The surface covered by this nanobody is largely helical, with exposed hydrophobic side chains lying among charged and polar ones and a short loop presenting a phenylalanine. It belongs to an archaeal ribbon-helix-helix protein of the CopG family.

Target sequence: MGEVMVARDKSIDKVLDRMKKSGFNEESAIKEIINLGIQNYVSELYSDGEITIREAAEILQLSFRQTAELLEKEVGGNVRLEEEKRALDLARRLAERSY

Starting nanobody: QVQLVESGGGLVQPGGSLRLSCAASGSTSVFFTMGWYRQAPGKQRELVAHIFLAGSITYADSVKGRFTISRDNAKNTVYLQMNSLKPEDTAVYYCNEVGYGDILAILAGGDGYGSWGQGTQVTVSS

The predicted pose of the binder on its target:
Amino acid sequence: MGEVMVARDKSIDKVLDRMKKSGFNEESAIKEIINLGIQNYVSELYSDGEITIREAAEILQLSFRQTAELLEKEVGGNVRLEEEKRALDLARRLAERSY
Amino acid sequence: QVQLVESGGGLVQPGGSLRLSCAASGSTSVFFTMGWYRQAPGKQRELVAHIFLAGSITYADSVKGRFTISRDNAKNTVYLQMNSLKPEDTAVYYCNEVGYGDILAILAGGDGYGSWGQGTQVTVSS
């Protein structure tokens, strides 16, 4: 498989520039951004009870043990951030409903 | 915190081979993106290879076909097999781990390169 193909816009270019300054090459930066998105999405689905740990492992292409450790660390280590994210999301939804 | 310990460096003739190892330990048993960088005297540190948690791999163009990165998640160890070594490969080789929080810090404009080992010298000379 050759180079990862991603549509470019100014936002993507700025993110890539920051990652290249930190030592990534372009291919590595694109792969890392996509991997981040997948991991973040899977963590949210798992935290919300939408998928099982087995489904998470299949999506992440990790063993059950690796997935359990990853998700336990991500959820447990970020409980404070998770609560803040949920609080902000609730406030946004309530503000939208005021219309 | 992540601690990284490199080994396997040394002196080798052109055309020779070396295998570097990097053992990771710390507060987590799951290490996200791991990789190797190198720095020759008077030059900036440059990427050699990344290996992602799920096994995807990226190489610098200068090492493709000659170097192979792999990881053993059971041992939390990353390897760099270096074949067909050239004098230009002479450098200190550093192991690196970049986690989720480190990527967020980079995107926020910080200096988050993640965690680094102390380096291992590779010298390719006749």

Residues are numbered sequentially along each chain, without an antibody numbering scheme. At the start, the binder's CDR3 lies over target residues including Met19, Phe24 and Leu36, CDR2 covers Glu27, Ser28, Lys31 and Glu32 and reaches Leu62, and CDR1 extends to Glu69 and Leu70. All structures and binding outcomes here are computed predictions, and none has been measured. Each mutant is made from the running best, initially the starting nanobody.

With Y113T, the binder is expected to bind about as tightly as before. Tyr113 in CDR3 rests against target Ser22, and the smaller threonine cannot be placed reliably. The aromatic ring appears dispensable, but removing it offers no gain, so the tyrosine stays.

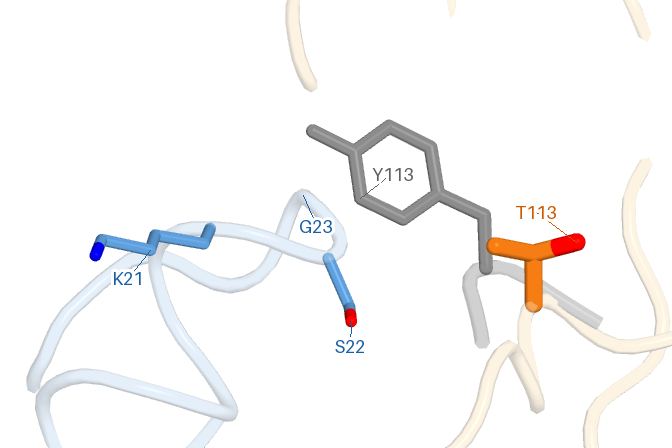
Y113T near target Lys21, Ser22 and Gly23, with the old side chain in gray, the new one in orange and target residues in blue. In every panel, a dashed line is a polar contact in that particular model; only those that persist from model to model count as bonds in the text.

With I106L in place, the binder is predicted to underperform the running best. Ile106 in CDR3 packs against target Arg18, Met19 and Ser22. Leucine has the same volume but branches farther from the backbone, so shape may matter here, although the mutant's own contacts are uncertain.

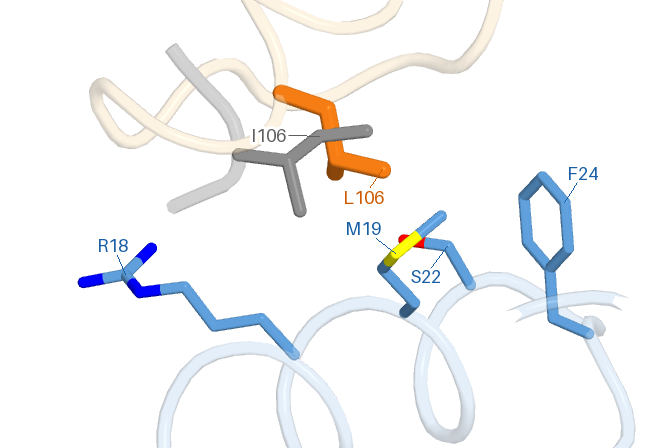
I106L beside target Arg18, Met19, Ser22 and Phe24.

The next mutant, S27D, is modelled as binding more weakly than the running best. Ser27 in CDR1 has no consistent contact with the target, and the negatively charged aspartate has no dependable placement. The contacts do not explain the loss.

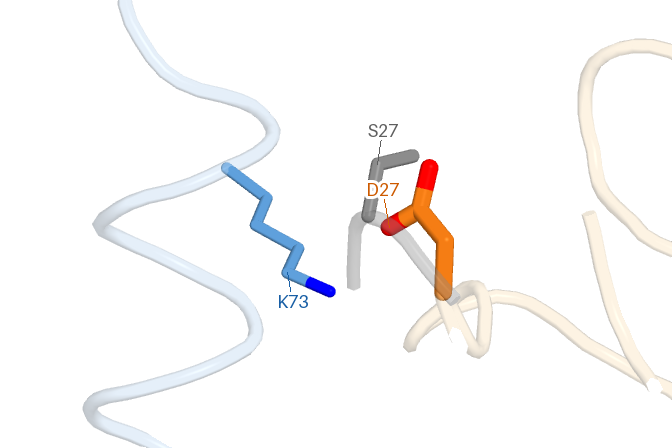
S27D with target Lys73.

For predicted binding to the target, I106V is harmful. Valine keeps the branching of isoleucine but is a carbon shorter, and may fill the space against target Arg18, Met19 and Ser22 less completely. This is an inference, since the mutant complex is poorly defined.

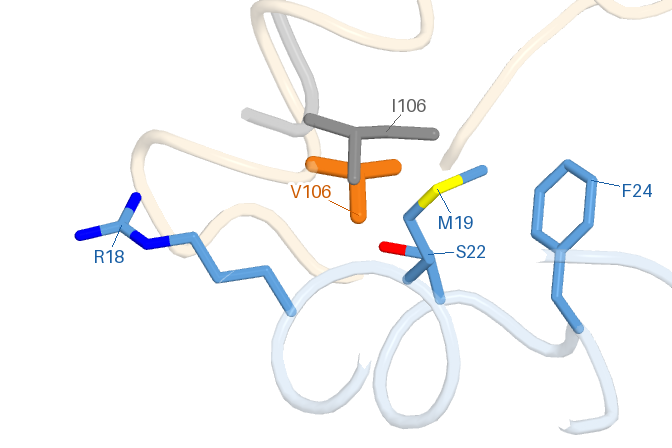
I106V overlaid on the earlier design's pose, with target Arg18, Met19, Ser22 and Phe24.

T58V seems to hurt binding in the model. Thr58 in CDR2 lies against target Glu27 and Ser28, and valine replaces its hydroxyl with a methyl group. No clear arrangement emerges for the mutant, but these polar neighbours plausibly prefer the hydroxyl. The starting nanobody remains the running best.

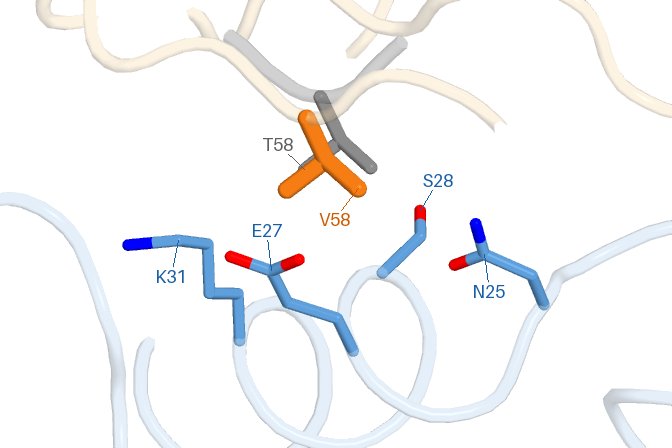
T58V among target Asn25, Glu27, Ser28 and Lys31.

With Y59L, the binder is expected to bind more tightly. At this CDR2 position, both the aromatic tyrosine and the smaller leucine only graze target Asn25, so direct contacts do not account for the gain. Y59L is carried forward.

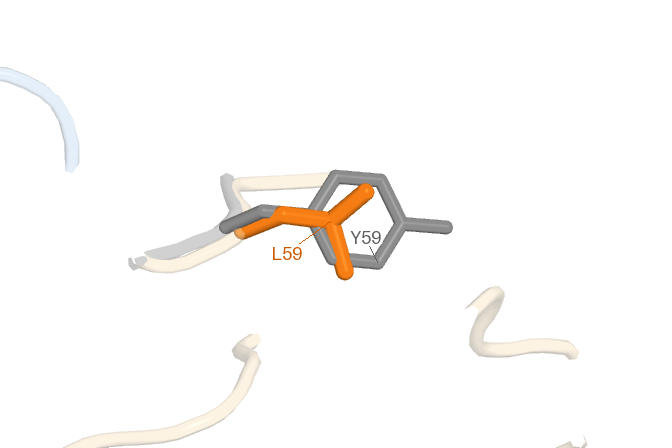
Y59L in superimposed binders, with no target residue near enough to draw.

With A105R in place, the binder is predicted to outbind the running best by a wide margin. Ala105 in CDR3 just brushes target Ala87, whereas arginine makes a similarly light contact with target Glu84, whose opposite charge may attract it. The rest of the loop also changes its contacts: binder Tyr100, Leu104 and Ala108 gain packing against target Val75, Arg80 and Glu83, respectively, while binder Leu107 loses target Val15. The benefit may owe as much to this wider engagement as to the arginine itself. A105R joins Y59L in the running best.

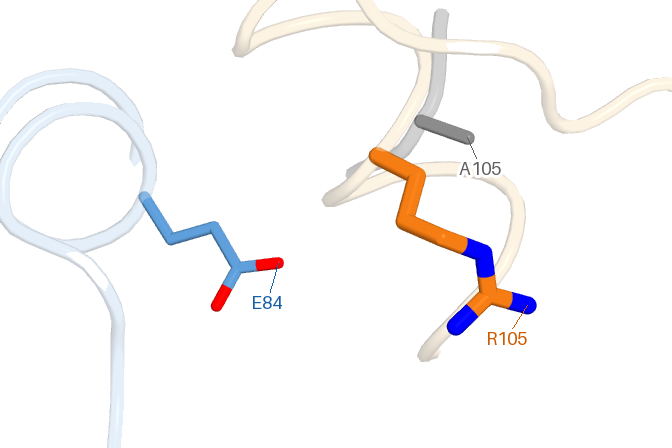
A105R in superimposed binders, with target Glu84.

The L107Y mutant is modelled as binding far more weakly than the running best. Leu107 in CDR3 packs against target Met19 and Ile33, while its backbone hydrogen-bonds to target Arg18. Where the tyrosine would settle is unclear, but a rigid ring tipped with a hydroxyl is probably too large or too polar for this hydrophobic site.

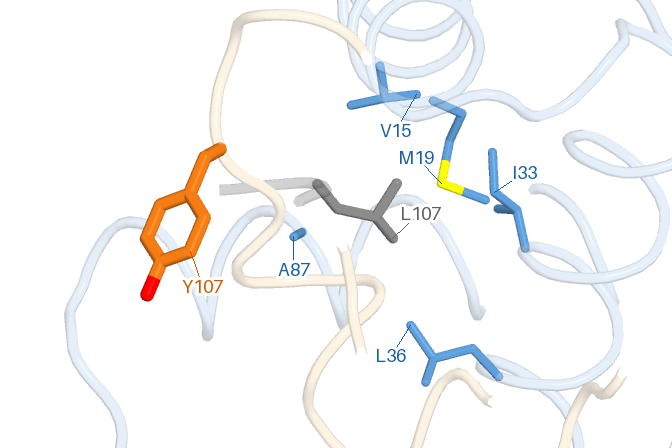
L107Y overlaid on the earlier design's pose, with target Val15, Met19, Ile33, Leu36 and Ala87.

The combination of F52W, L53E, Y100I and G109R is very harmful to predicted binding. In the running best, CDR2 places Phe52 against target Ser28, Lys31 and Glu32, and Leu53 against target Leu62. In CDR3, Tyr100 lies on target Leu36, Glu74 and Val75, and Gly109 skims target Arg18. The mutations enlarge one ring, remove another, put a carboxylate beside a hydrophobic residue and introduce a positive charge near an arginine. Any of these could be costly, and with no trustworthy structure their effects cannot be separated.

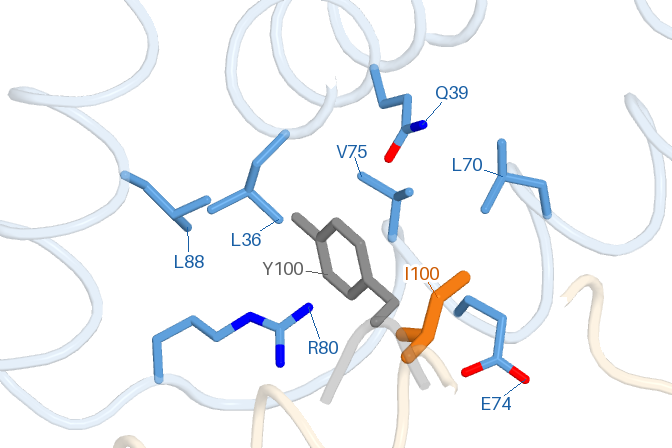
Y100I overlaid on the earlier design's pose, with target residues including Leu36, Leu70, Glu74 and Val75.

Together, L53V, T58L, Y100Q and Y113F seem to hurt binding severely in the model. Valine shortens the side chain that reaches target Leu62, and glutamine removes the ring lying on target Leu36, Glu74 and Val75. Leucine lacks the hydroxyl of binder Thr58, a residue that now hydrogen-bonds to target Ser28, while phenylalanine preserves a ring at the position facing target Ser22. The mutant's binding geometry is unresolved, and no single mutation can be blamed.

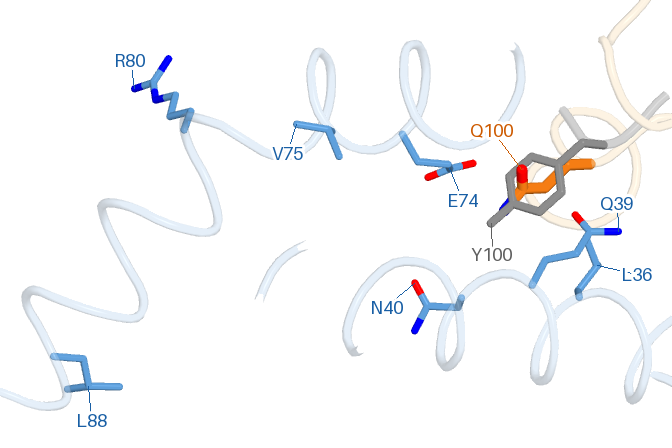
Y100Q with target residues including Leu36, Gln39, Asn40, Glu74 and Val75.

With I106L, now on the background of Y59L and A105R, the binder is expected to bind less tightly. Leucine meets the same target residues as isoleucine, namely Arg18, Met19 and Ser22. Nearby, however, binder Val98 loses its packing against target Phe24, and binder Ile103 loses target Met19. A conservative mutation can thus keep its own partners while apparently unsettling its neighbours. Taken with the valine result, this suggests that the site favors both the size and the branching of isoleucine.

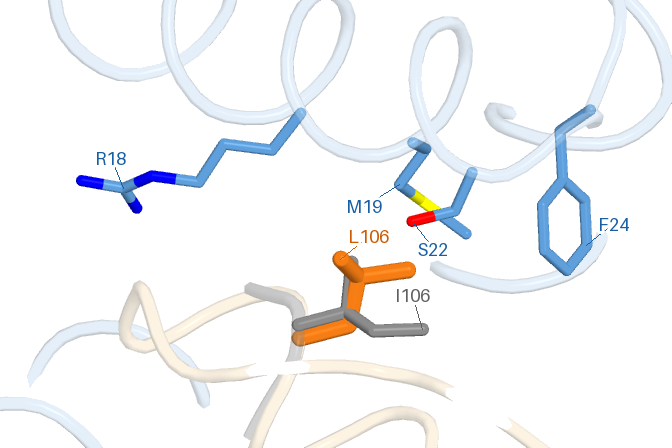
I106L against target Arg18, Met19, Ser22 and Phe24.

With T33S, L53S, Y100R and I106L in place, the binder is predicted to fall far short of the running best. Thr33 in CDR1 hydrogen-bonds to target Glu32, which serine could in principle also do. The mutations at positions 53 and 100 put polar or charged groups where the binder meets target Leu62 and Leu36, and I106L is already unfavorable alone. The new contacts cannot be assigned with confidence, so each mutation's share of the loss is unknown.

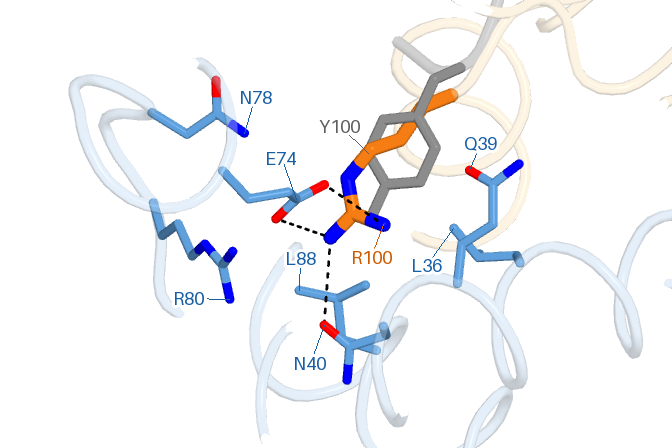
Y100R with target residues including Leu36, Asn40, Glu74 and Arg80.

The single mutant L53S is modelled as binding far more weakly than the running best. Leu53 packs against target Leu62, whereas serine scarcely reaches that residue or target Gln39. Elsewhere, binder Ser29 and Thr58 lose their hydrogen bonds to target Glu69 and Ser28, and binder Val98 leaves target Phe24. Thr58 bonds to target Lys31 instead, and binder Leu104 and Leu107 pick up target Leu36 and Val15, evidently without compensating. Isolated in this way, position 53 looks like a hydrophobic anchor, which may help explain the combined mutants that also altered it.

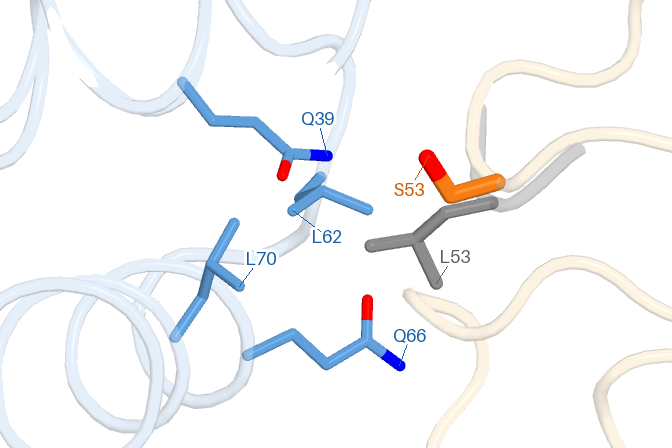
L53S with target Gln39, Leu62, Gln66 and Leu70.

For predicted binding to the target, I57N is essentially inconsequential. This CDR2 residue hydrogen-bonds to target Lys31 through its backbone, and asparagine keeps the bond. A main-chain contact can survive a large change in side-chain chemistry, which probably explains the tolerance. The running best retains Ile57.

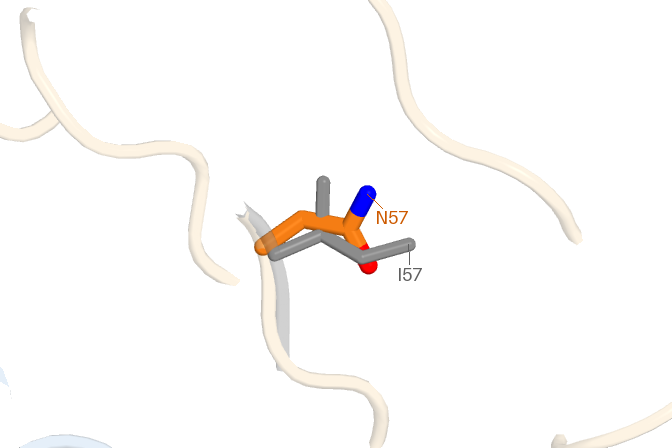
I57N, with no target residue close enough to be drawn.

As a group, F31M, V98K, L104I and L107I seem to help binding in the model. Position 31 in CDR1 makes no steady contact as either residue. In CDR3, Lys98 packs against target Phe24 as valine did, presumably through the hydrocarbon part of its side chain. Ile104 keeps target Glu84 and Leu88 and exchanges Arg80 for Leu36. Ile107 keeps target Met19 and the backbone bond to Arg18, and exchanges Ile33 for Val15 and Ala87.

Beyond the mutated sites, binder Thr33 and Leu47 gain packing against target Phe24, and the backbone of binder Leu53 bonds to target Gln66, although binder Thr58 loses its bond to target Ser28. A better hydrophobic fit is a reasonable interpretation, but the credit belongs to the set as a whole. All four mutations are carried forward.

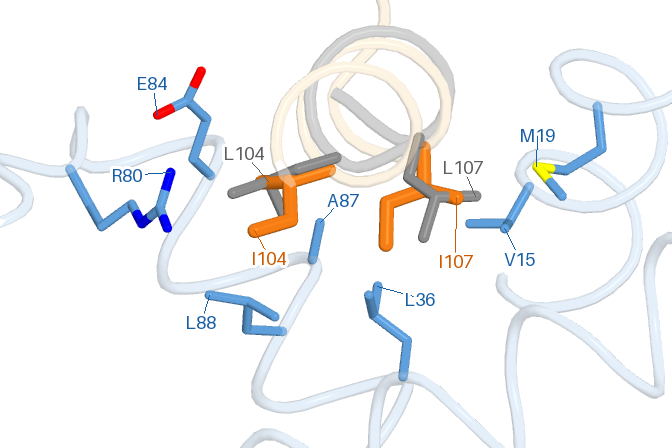
L107I and L104I with target Val15, Met19, Leu36, Arg80, Glu84, Ala87 and Leu88.

With I103F, the binder is expected to bind much less tightly. Ile103 in CDR3 sits among target Met19, Phe24, Glu32 and Leu36. Phenylalanine reaches target Ile33 but gives up Phe24. In CDR1, Val30, Phe32 and Thr33 lose their packing against target Gln66, Gln39 and Phe24, respectively, while Ser29 gains a hydrogen bond to target Glu69. The ring probably overfills a central site and shifts the surrounding interface, and the isoleucine is kept.

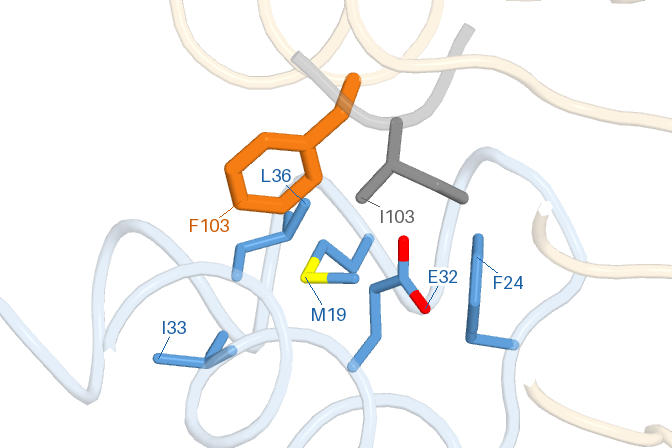
I103F among target Met19, Phe24, Glu32, Ile33 and Leu36.

The best design overall carries F31M, Y59L, V98K, L104I, A105R and L107I. Its interface is modelled with confidence, and it is predicted to bind far more strongly than the starting nanobody.

Final nanobody: QVQLVESGGGLVQPGGSLRLSCAASGSTSVMFTMGWYRQAPGKQRELVAHIFLAGSITLADSVKGRFTISRDNAKNTVYLQMNSLKPEDTAVYYCNEKGYGDIIRIIAGGDGYGSWGQGTQVTVSS

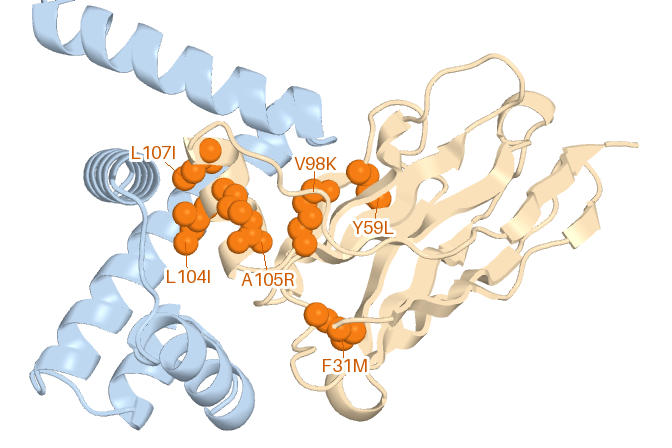
The whole final complex, with the target in pale blue, the binder in pale orange and the side chains that differ from the start as orange spheres.

Against this target, the predictions favor a CDR3 that lays branched aliphatic side chains over target Val15, Met19, Phe24 and Leu36. Isoleucine is the best of the residues tried at binder positions 103 and 106, and it is part of a favorable combination at 104 and 107. Arginine is favored at 105, near target Glu84, and leucine at 59, for reasons the contacts leave open. CDR2 needs a hydrophobic side chain such as leucine at 53 to meet target Leu62, and prefers threonine to valine at 58, beside target Glu27 and Ser28. Binder Phe52 and Tyr100 provide broad aromatic contacts and Thr33 bonds to target Glu32, although none of them is tested alone. Binder positions 57 and 113 appear more forgiving. The changes to avoid, by these predictions, are aromatic bulk at 103 or 107, a shorter or differently branched side chain at 106, a small polar residue at 53 and aspartate at 27.